# Mutating a nanobody against a Vibrio diguanylate cyclase

The starting design was a 117-residue nanobody (VHH) with no reliably predicted position on its target. That target was a diguanylate cyclase from the Vibrio harveyi group, and the sequence used may represent just one domain.

Target sequence: MALILLDVDFFKPFNDNYGHIEGDRCLQALANQLKVTFSRSGEYVGRYGGEEFVILLGGTDANGAEKEAERIHKAILCLEYKHEYSSIESFVTVSQGVFVFQATGKENIADLYATADRALYTSKSRGRNTYTVVNAS

Starting nanobody: QVQLQESGGGLVQAGGSLRLSCAASGSSIRFFAMGWYRQAPGKQRELVAVIIVDFPFYADSVKGRFTISRDNAKNTVYLQMDSLRPEDTAVYYCNAVAPGGGGRQYWGQGTQVTVSS

Co-folded model of the target and the binder:
Amino acid sequence: MALILLDVDFFKPFNDNYGHIEGDRCLQALANQLKVTFSRSGEYVGRYGGEEFVILLGGTDANGAEKEAERIHKAILCLEYKHEYSSIESFVTVSQGVFVFQATGKENIADLYATADRALYTSKSRGRNTYTVVNAS
Amino acid sequence: QVQLQESGGGLVQAGGSLRLSCAASGSSIRFFAMGWYRQAPGKQRELVAVIIVDFPFYADSVKGRFTISRDNAKNTVYLQMDSLRPEDTAVYYCNAVAPGGGGRQYWGQGTQVTVSS
Repeated sequence: MALILLDVDFFKPFNDNYGHIEGDRCLQALANQLKVTFSRSGEYVGRYGGEEFVILLGGTDANGAEKEAERIHKAILCLEYKHEYSSIESFVTVSQGVFVFQATGKENIADLYATADRALYTSKSRGRNTYTVVNAS
Repeated sequence: QVQLQESGGGLVQAGGSLRLSCAASGSSIRFFAMGWYRQAPGKQRELVAVIIVDFPFYADSVKGRFTISRDNAKNTVYLQMDSLRPEDTAVYYCNAVAPGGGGRQYWGQGTQVTVSS
């Protein structure tokens, strides 16, 4: 199973320069793209903050989770959603924290989220527009 | 800030059932990871069940007997406890974990469950 936390890179500058209505349109475009990308049984996409998304993938191992993280990366860039105020790209990008684990029922739920969040922070500190995978197995 | 209030605990005979409720206020729990933990006297707190969005996970000791669920419209999480045993006697705590906040946790005050033989 994989828990993916996703954050939109440089979204504050996006809103500050394009306005909140355009920001809402951007988030809706990202949400729609993610839902199209992950539409199969055992896949779940949700928004859990202003610019933050959660993705849960059943039956995924570490290699599969890395492929799905790369698939997310490409799917978001394929939107070519302009972001002239990003420090790193001409288009909207995302950073991802990926935690791969076995769903045994022995997991500490705070540790699941904290691990994925630390992986997300690592991706941001590595320059954003990337992912970091942590595998508990 | 999220505030959590447990209810539904009490005294029940072995083989009986209870339903615990955890009402949340201050923020929507829609995307929080919600869980139930329990602590018997002199023992460490242990995970009973957790629900991430719609995906439940259970401790082996309660599988097939306990069911976690959520009602996002009521901002509430439930633990249905069936086929109760004396070893289920504990204080049961509701736990909420926000996805984006370094795993920020919120805890209820707990509700006592006592199962008599």

All structures and changes in binding described here were computed, and none was measured. Residues are numbered sequentially along each chain, not by an antibody scheme. Each trial made one mutation in the best design so far, called the reference, and was compared with it.

## Trial 1: A33Q

Binder A33, in CDR1, was changed to the longer, polar glutamine. Without a dependable starting pose, the alanine had no assignable partners. Predicted binding was weaker. The variant could not be placed reliably either, so contacts did not explain the difference, and the starting design remained the reference.

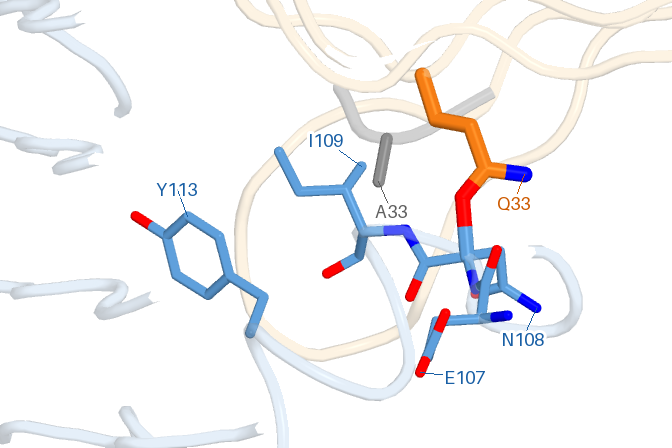
A33Q, with the old side chain in gray, the new one in orange, and target E107, N108, I109 and Y113 in blue. Dashes in these pictures mark polar contacts in a single prediction; some don't hold up in repeat predictions, and the text doesn't count them.

## Trial 2: I52V

In CDR2, binder I52, whose contacts were likewise unknown, was shortened by one carbon to valine. The mutation was computed to be unfavorable. The pose stayed uncertain and offered no structural reason. I52 was kept.

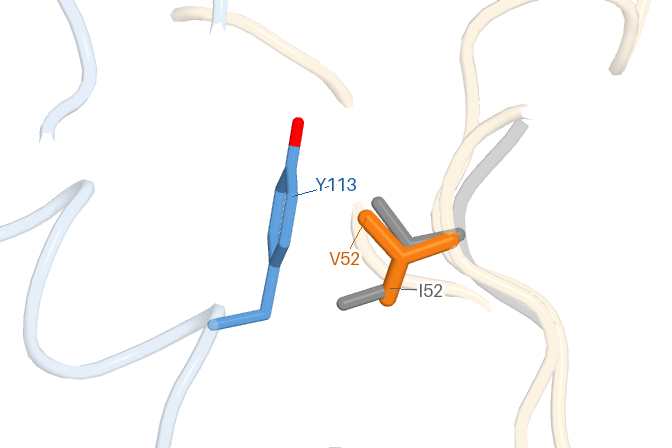
I52V with target Y113, the old binder laid onto the new pose.

## Trial 3: G100Y

Tyrosine replaced binder G100, a CDR3 residue with no established contacts. The variant was expected to be a stronger binder, and it took up a well-defined pose. Y100 lay against target L5, Y48, E52 and L120 and hydrogen-bonded to the backbone of target L6 and F53. A ring covering nonpolar surface, tipped by a hydroxyl able to pair with backbone, probably gave the loop an anchor. The G100Y design became the reference.

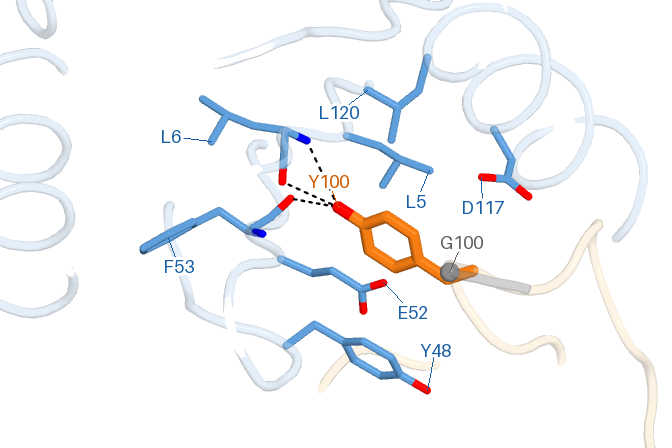
G100Y among target L5, L6, Y48, E52, F53, D117 and L120.

## Trial 4: G101L

The next binder residue, G101, only grazed target D117 and was mutated to leucine. Predicted binding was much weaker, and the nanobody no longer had a dependable placement. Leucine may have crowded a nonpolar group against the aspartate, or the loop may have needed glycine's flexibility to seat Y100. The mutation was dropped.

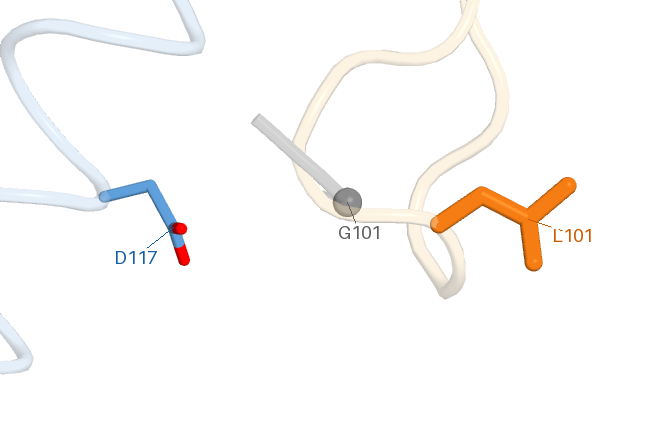
G101L with target D117.

## Trial 5: F55G

Binder F55, in CDR2, rested on target M1, G42, Y44, L56 and G58. Replacing it with glycine was computed to be unfavorable.

G55 made only glancing contact with target Y44 and L56, and the pose shifted. Binder F31 lost its packing on target G46 and its backbone hydrogen bond to target Y113. Binder V53 moved from target L56 to V45 and V54, while binder Y37 gained a hydrogen bond to the backbone of target I109. These new contacts apparently did not make up for the broad surface the ring had covered, and F55 stayed.

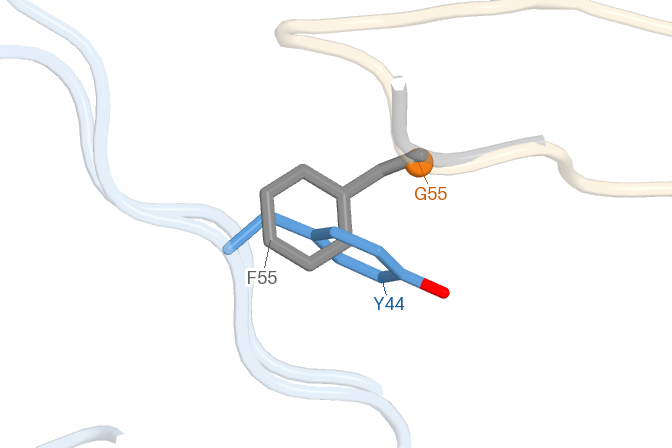
F55G with target Y44, the old binder laid onto the new pose.

## Trial 6: F31Y

In CDR1, binder F31 packed against target G46, Y48 and V54, and its backbone hydrogen-bonded to target Y113. Mutation to tyrosine added a hydroxyl. This variant was expected to be a much weaker binder, and its pose was unresolved. The ring's tip probably pointed into a spot with little room or no partner for a polar group. The reference was unchanged.

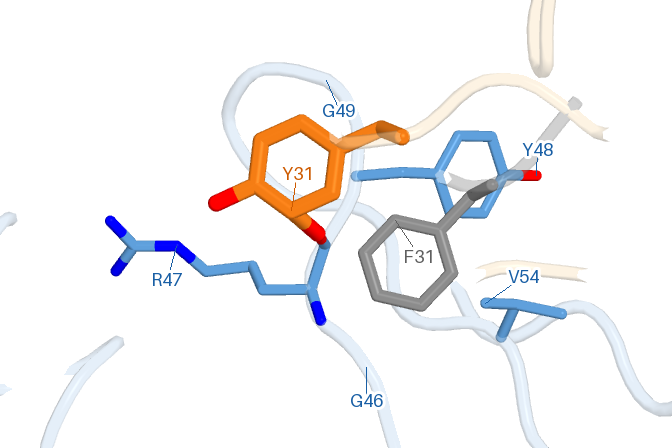
F31Y with target G46, R47, Y48, G49 and V54.

## Trial 7: F31V

The same phenylalanine, lying on target G46, Y48 and V54, was next changed to valine. Predicted binding was about the same. V31 kept those contacts and the backbone hydrogen bond to target Y113. It also touched target Y44, to which binder R30 gained a hydrogen bond. Together with F31Y, this suggested that a nonpolar side chain that fit mattered more than an aromatic ring. With no clear gain, the reference retained F31.

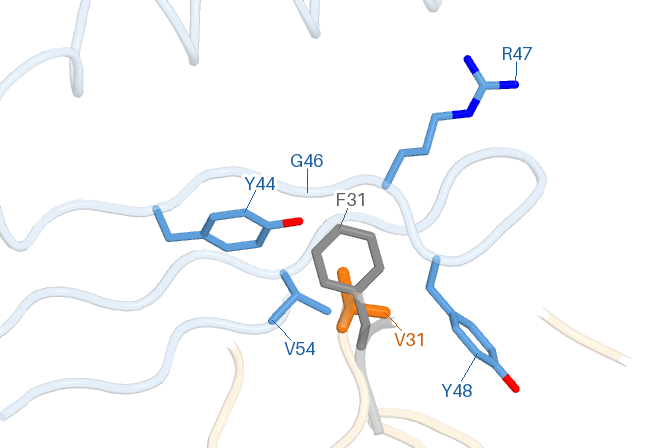
F31V with target Y44, G46, R47, Y48 and V54.

## Trial 8: Y100R

Arginine replaced binder Y100, which had contacted target L5, Y48, E52 and L120 and the backbone of L6 and F53. The exchange was computed to be unfavorable.

R100 formed salt bridges with target D7, E52 and D117 and packed against Y48 and E52, but it sat near the positive charge of target K124. The tyrosine's leucine contacts and hydrogen bonds to backbone were gone. Binder F31 also lost its hydrogen bond to target Y113, and binder V53 and F55 lost contact with target L56 and G58, respectively. Despite its acidic residues, this site seemed better served by tyrosine's fit than by charge pairing. Y100 was retained.

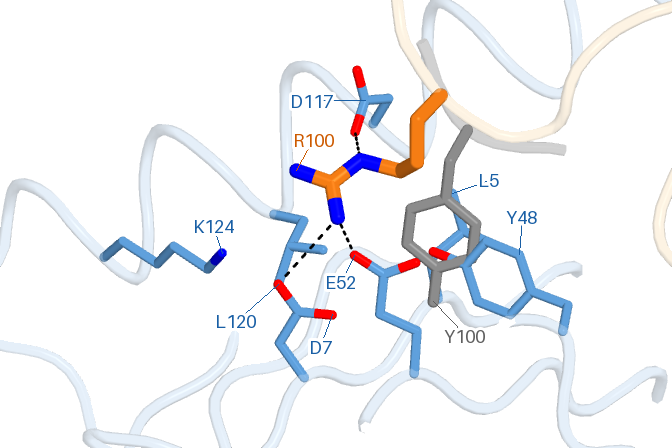
Y100R among target L5, D7, Y48, E52, D117, L120 and K124.

## Trial 9: G35F

Binder G35, at the end of CDR1, had no consistent contact with the target. With phenylalanine there, predicted binding was far weaker and no trustworthy pose emerged. No lost contact at this position explained the result, though the ring may have displaced neighboring binder side chains. The glycine was kept.

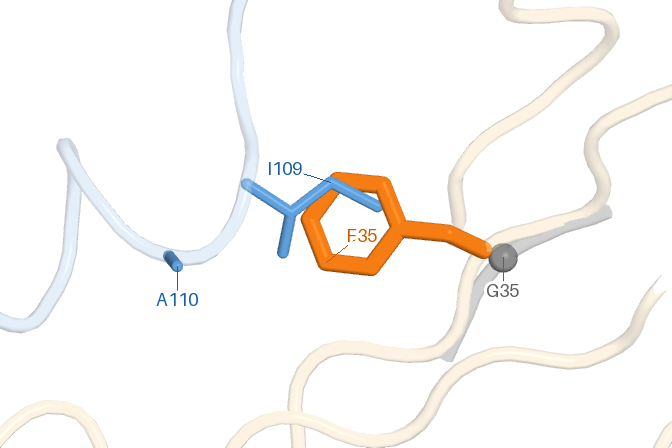
G35F with target I109 and A110, the variant laid onto the earlier design's pose.

## Trial 10: I52S

Binder I52, which in the current reference leaned on target L56, was mutated to serine. The variant was expected to be a far weaker binder and could not be placed with confidence. A small polar side chain would probably leave the leucine uncovered. The earlier valine result was also consistent with a need for nonpolar bulk, although it came from a design without a defined pose. I52 again stayed.

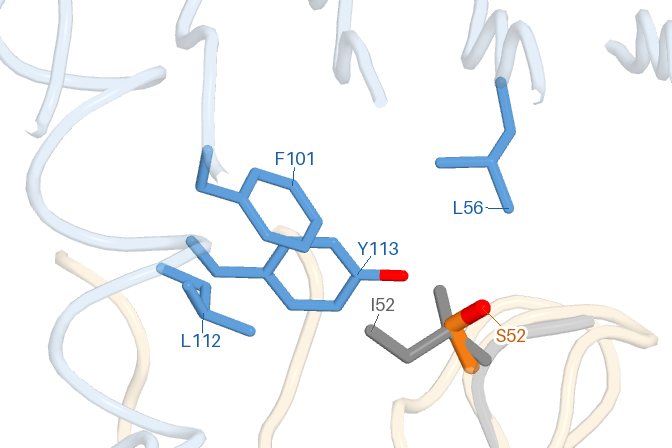
I52S with target L56, F101, L112 and Y113, the variant laid onto the earlier design's pose.

## Trial 11: G102E

In CDR3, binder G102 hydrogen-bonded through its backbone to target D117. Glutamate at this position was computed to be strongly unfavorable, leaving the pose uncertain. Repulsion between the two carboxylates was a plausible cause, as was a change in loop shape. The mutation was not carried forward.

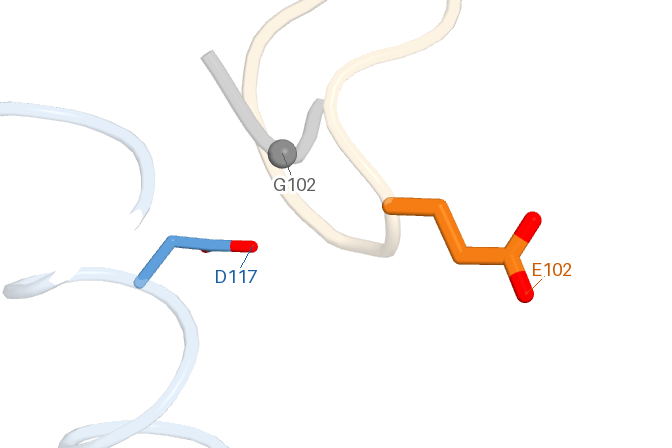
G102E with target D117.

## Trial 12: G103I

Binder G103, in light contact with target A110 and A114, was changed to isoleucine. Predicted binding became much weaker, with no reliable pose from which to read new contacts. The loop probably ran too close to the target helix to accept a branched side chain. The reference kept G103.

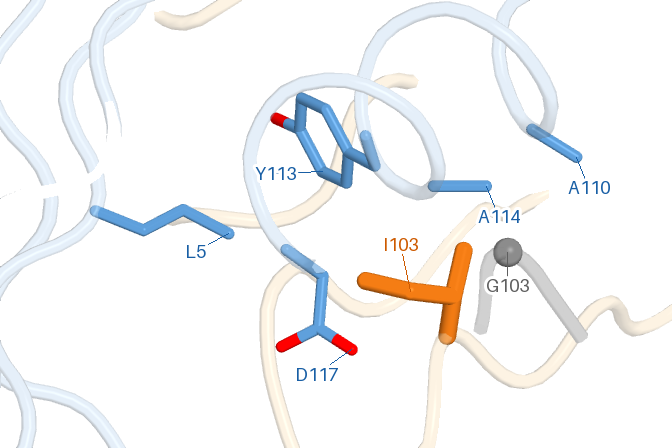
G103I with target L5, A110, Y113, A114 and D117.

## Trial 13: V97F

Binder V97, in CDR3, sat against target I109, A110 and Y113 and was enlarged to phenylalanine. The result was expected to be a much weaker binder, and its placement became unreliable. Valine likely filled the available space already, so a ring would have pushed the surfaces apart. V97 was retained.

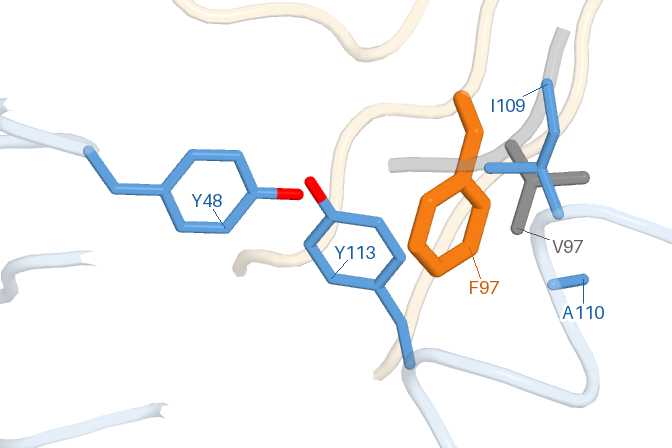
V97F with target Y48, I109, A110 and Y113.

## Trial 14: G101P

Proline replaced binder G101, the glycine that brushed target D117. This was computed to be highly unfavorable, and the complex had no well-defined arrangement. Since leucine and proline both fared poorly, the position probably needed glycine's small size or its access to unusual backbone angles. The reference stood.

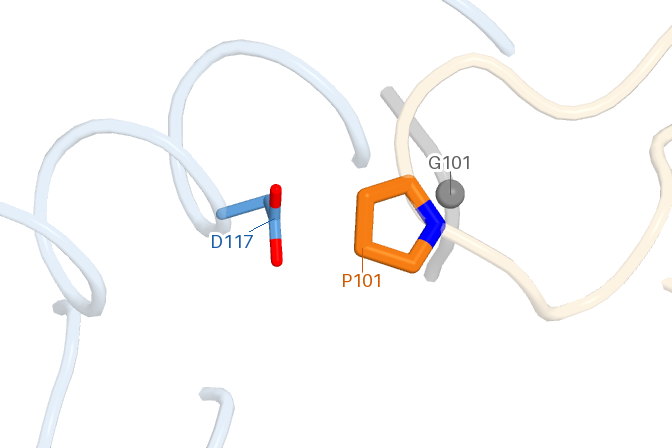
G101P with target D117.

## Trial 15: V50Y

Binder V50, in CDR2, touched target I109 and was mutated to tyrosine. Predicted binding was much stronger.

Y50 packed against target E107, I109 and L112 and hydrogen-bonded to E107. The binder's framework also engaged: Y37 hydrogen-bonded to the backbone of target I109, and L47 packed against that same residue. Binder F55 lost its contact with target G58. Tyrosine apparently reached surface that valine could not, helping the nanobody close around I109. The design carrying V50Y+G100Y became the reference.

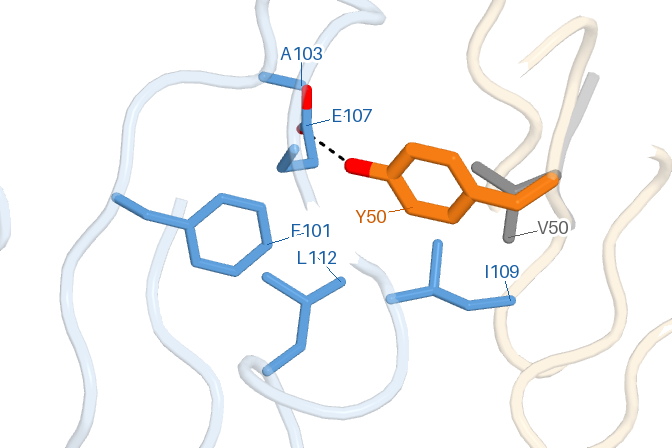
V50Y with target F101, A103, E107, I109 and L112.

## Trial 16: A98P

In CDR3, binder A98 made only marginal contact with target Y48 and Y113. Its mutation to proline was computed to be favorable. P98 touched the same residues just as lightly, so contacts did not account for the gain. Proline's restricted backbone may have helped hold the loop in its bound shape. The mutation was kept.

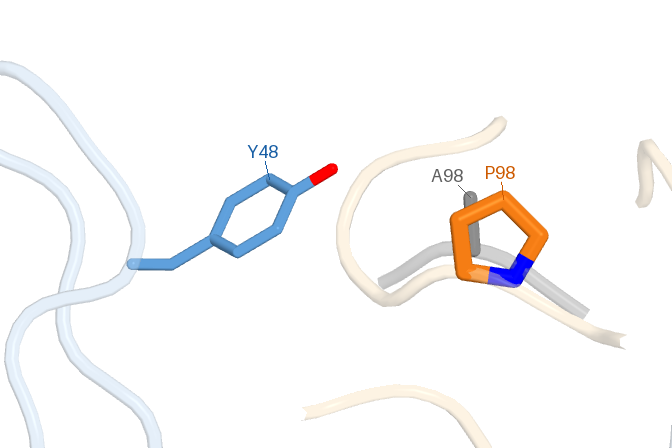
A98P with target Y48.

## Final design: V50Y+A98P+G100Y

The best design overall carried V50Y+A98P+G100Y. It had a confidently modelled interface and was expected to be a much stronger binder than the starting nanobody.

Final sequence: QVQLQESGGGLVQAGGSLRLSCAASGSSIRFFAMGWYRQAPGKQRELVAYIIVDFPFYADSVKGRFTISRDNAKNTVYLQMDSLRPEDTAVYYCNAVPPYGGGRQYWGQGTQVTVSS

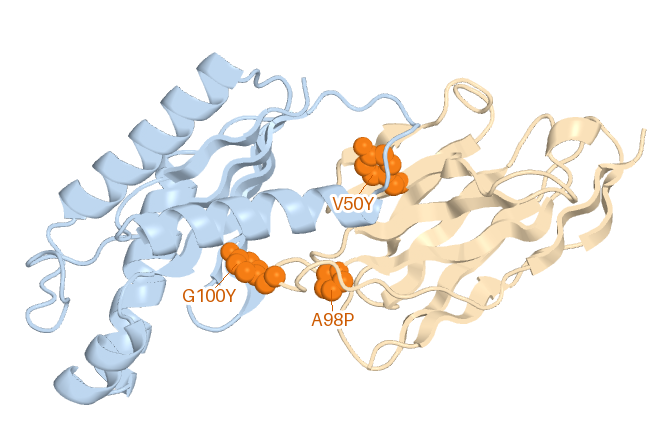
The whole final complex, with the target in pale blue, the binder in pale orange and the V50Y+A98P+G100Y side chains as orange spheres.

## What this target wants from a binder

The predictions favored tyrosines that both packed and hydrogen-bonded at two sites. Binder Y100 lay among target L5, Y48, E52 and L120 and bonded to strand backbone. Binder Y50 met target E107, I109 and L112, while binder Y37, L47, N95 and V97 also gathered around I109.

The rest of the modelled interface was largely nonpolar. Binder F31, I52, V53 and F55 covered the target's strand surface around Y44, Y48, V54 and L56, and binder A33, V97 and P99 rested on target Y113. The predictions favored phenylalanine or valine at binder position 31, isoleucine at 52, phenylalanine at 55 and the compact valine at 97. They also favored proline at 98 and glycines at 101 to 103, suggesting a CDR3 that was stiff before Y100 and able to turn closely past the target helix after it.

The computed results argued against adding bulk at binder positions 35 and 97, replacing those CDR3 glycines, removing the ring at 55, or introducing polar groups at 31 and 52. They also disfavored trading Y100 for arginine, even with the salt bridges it formed.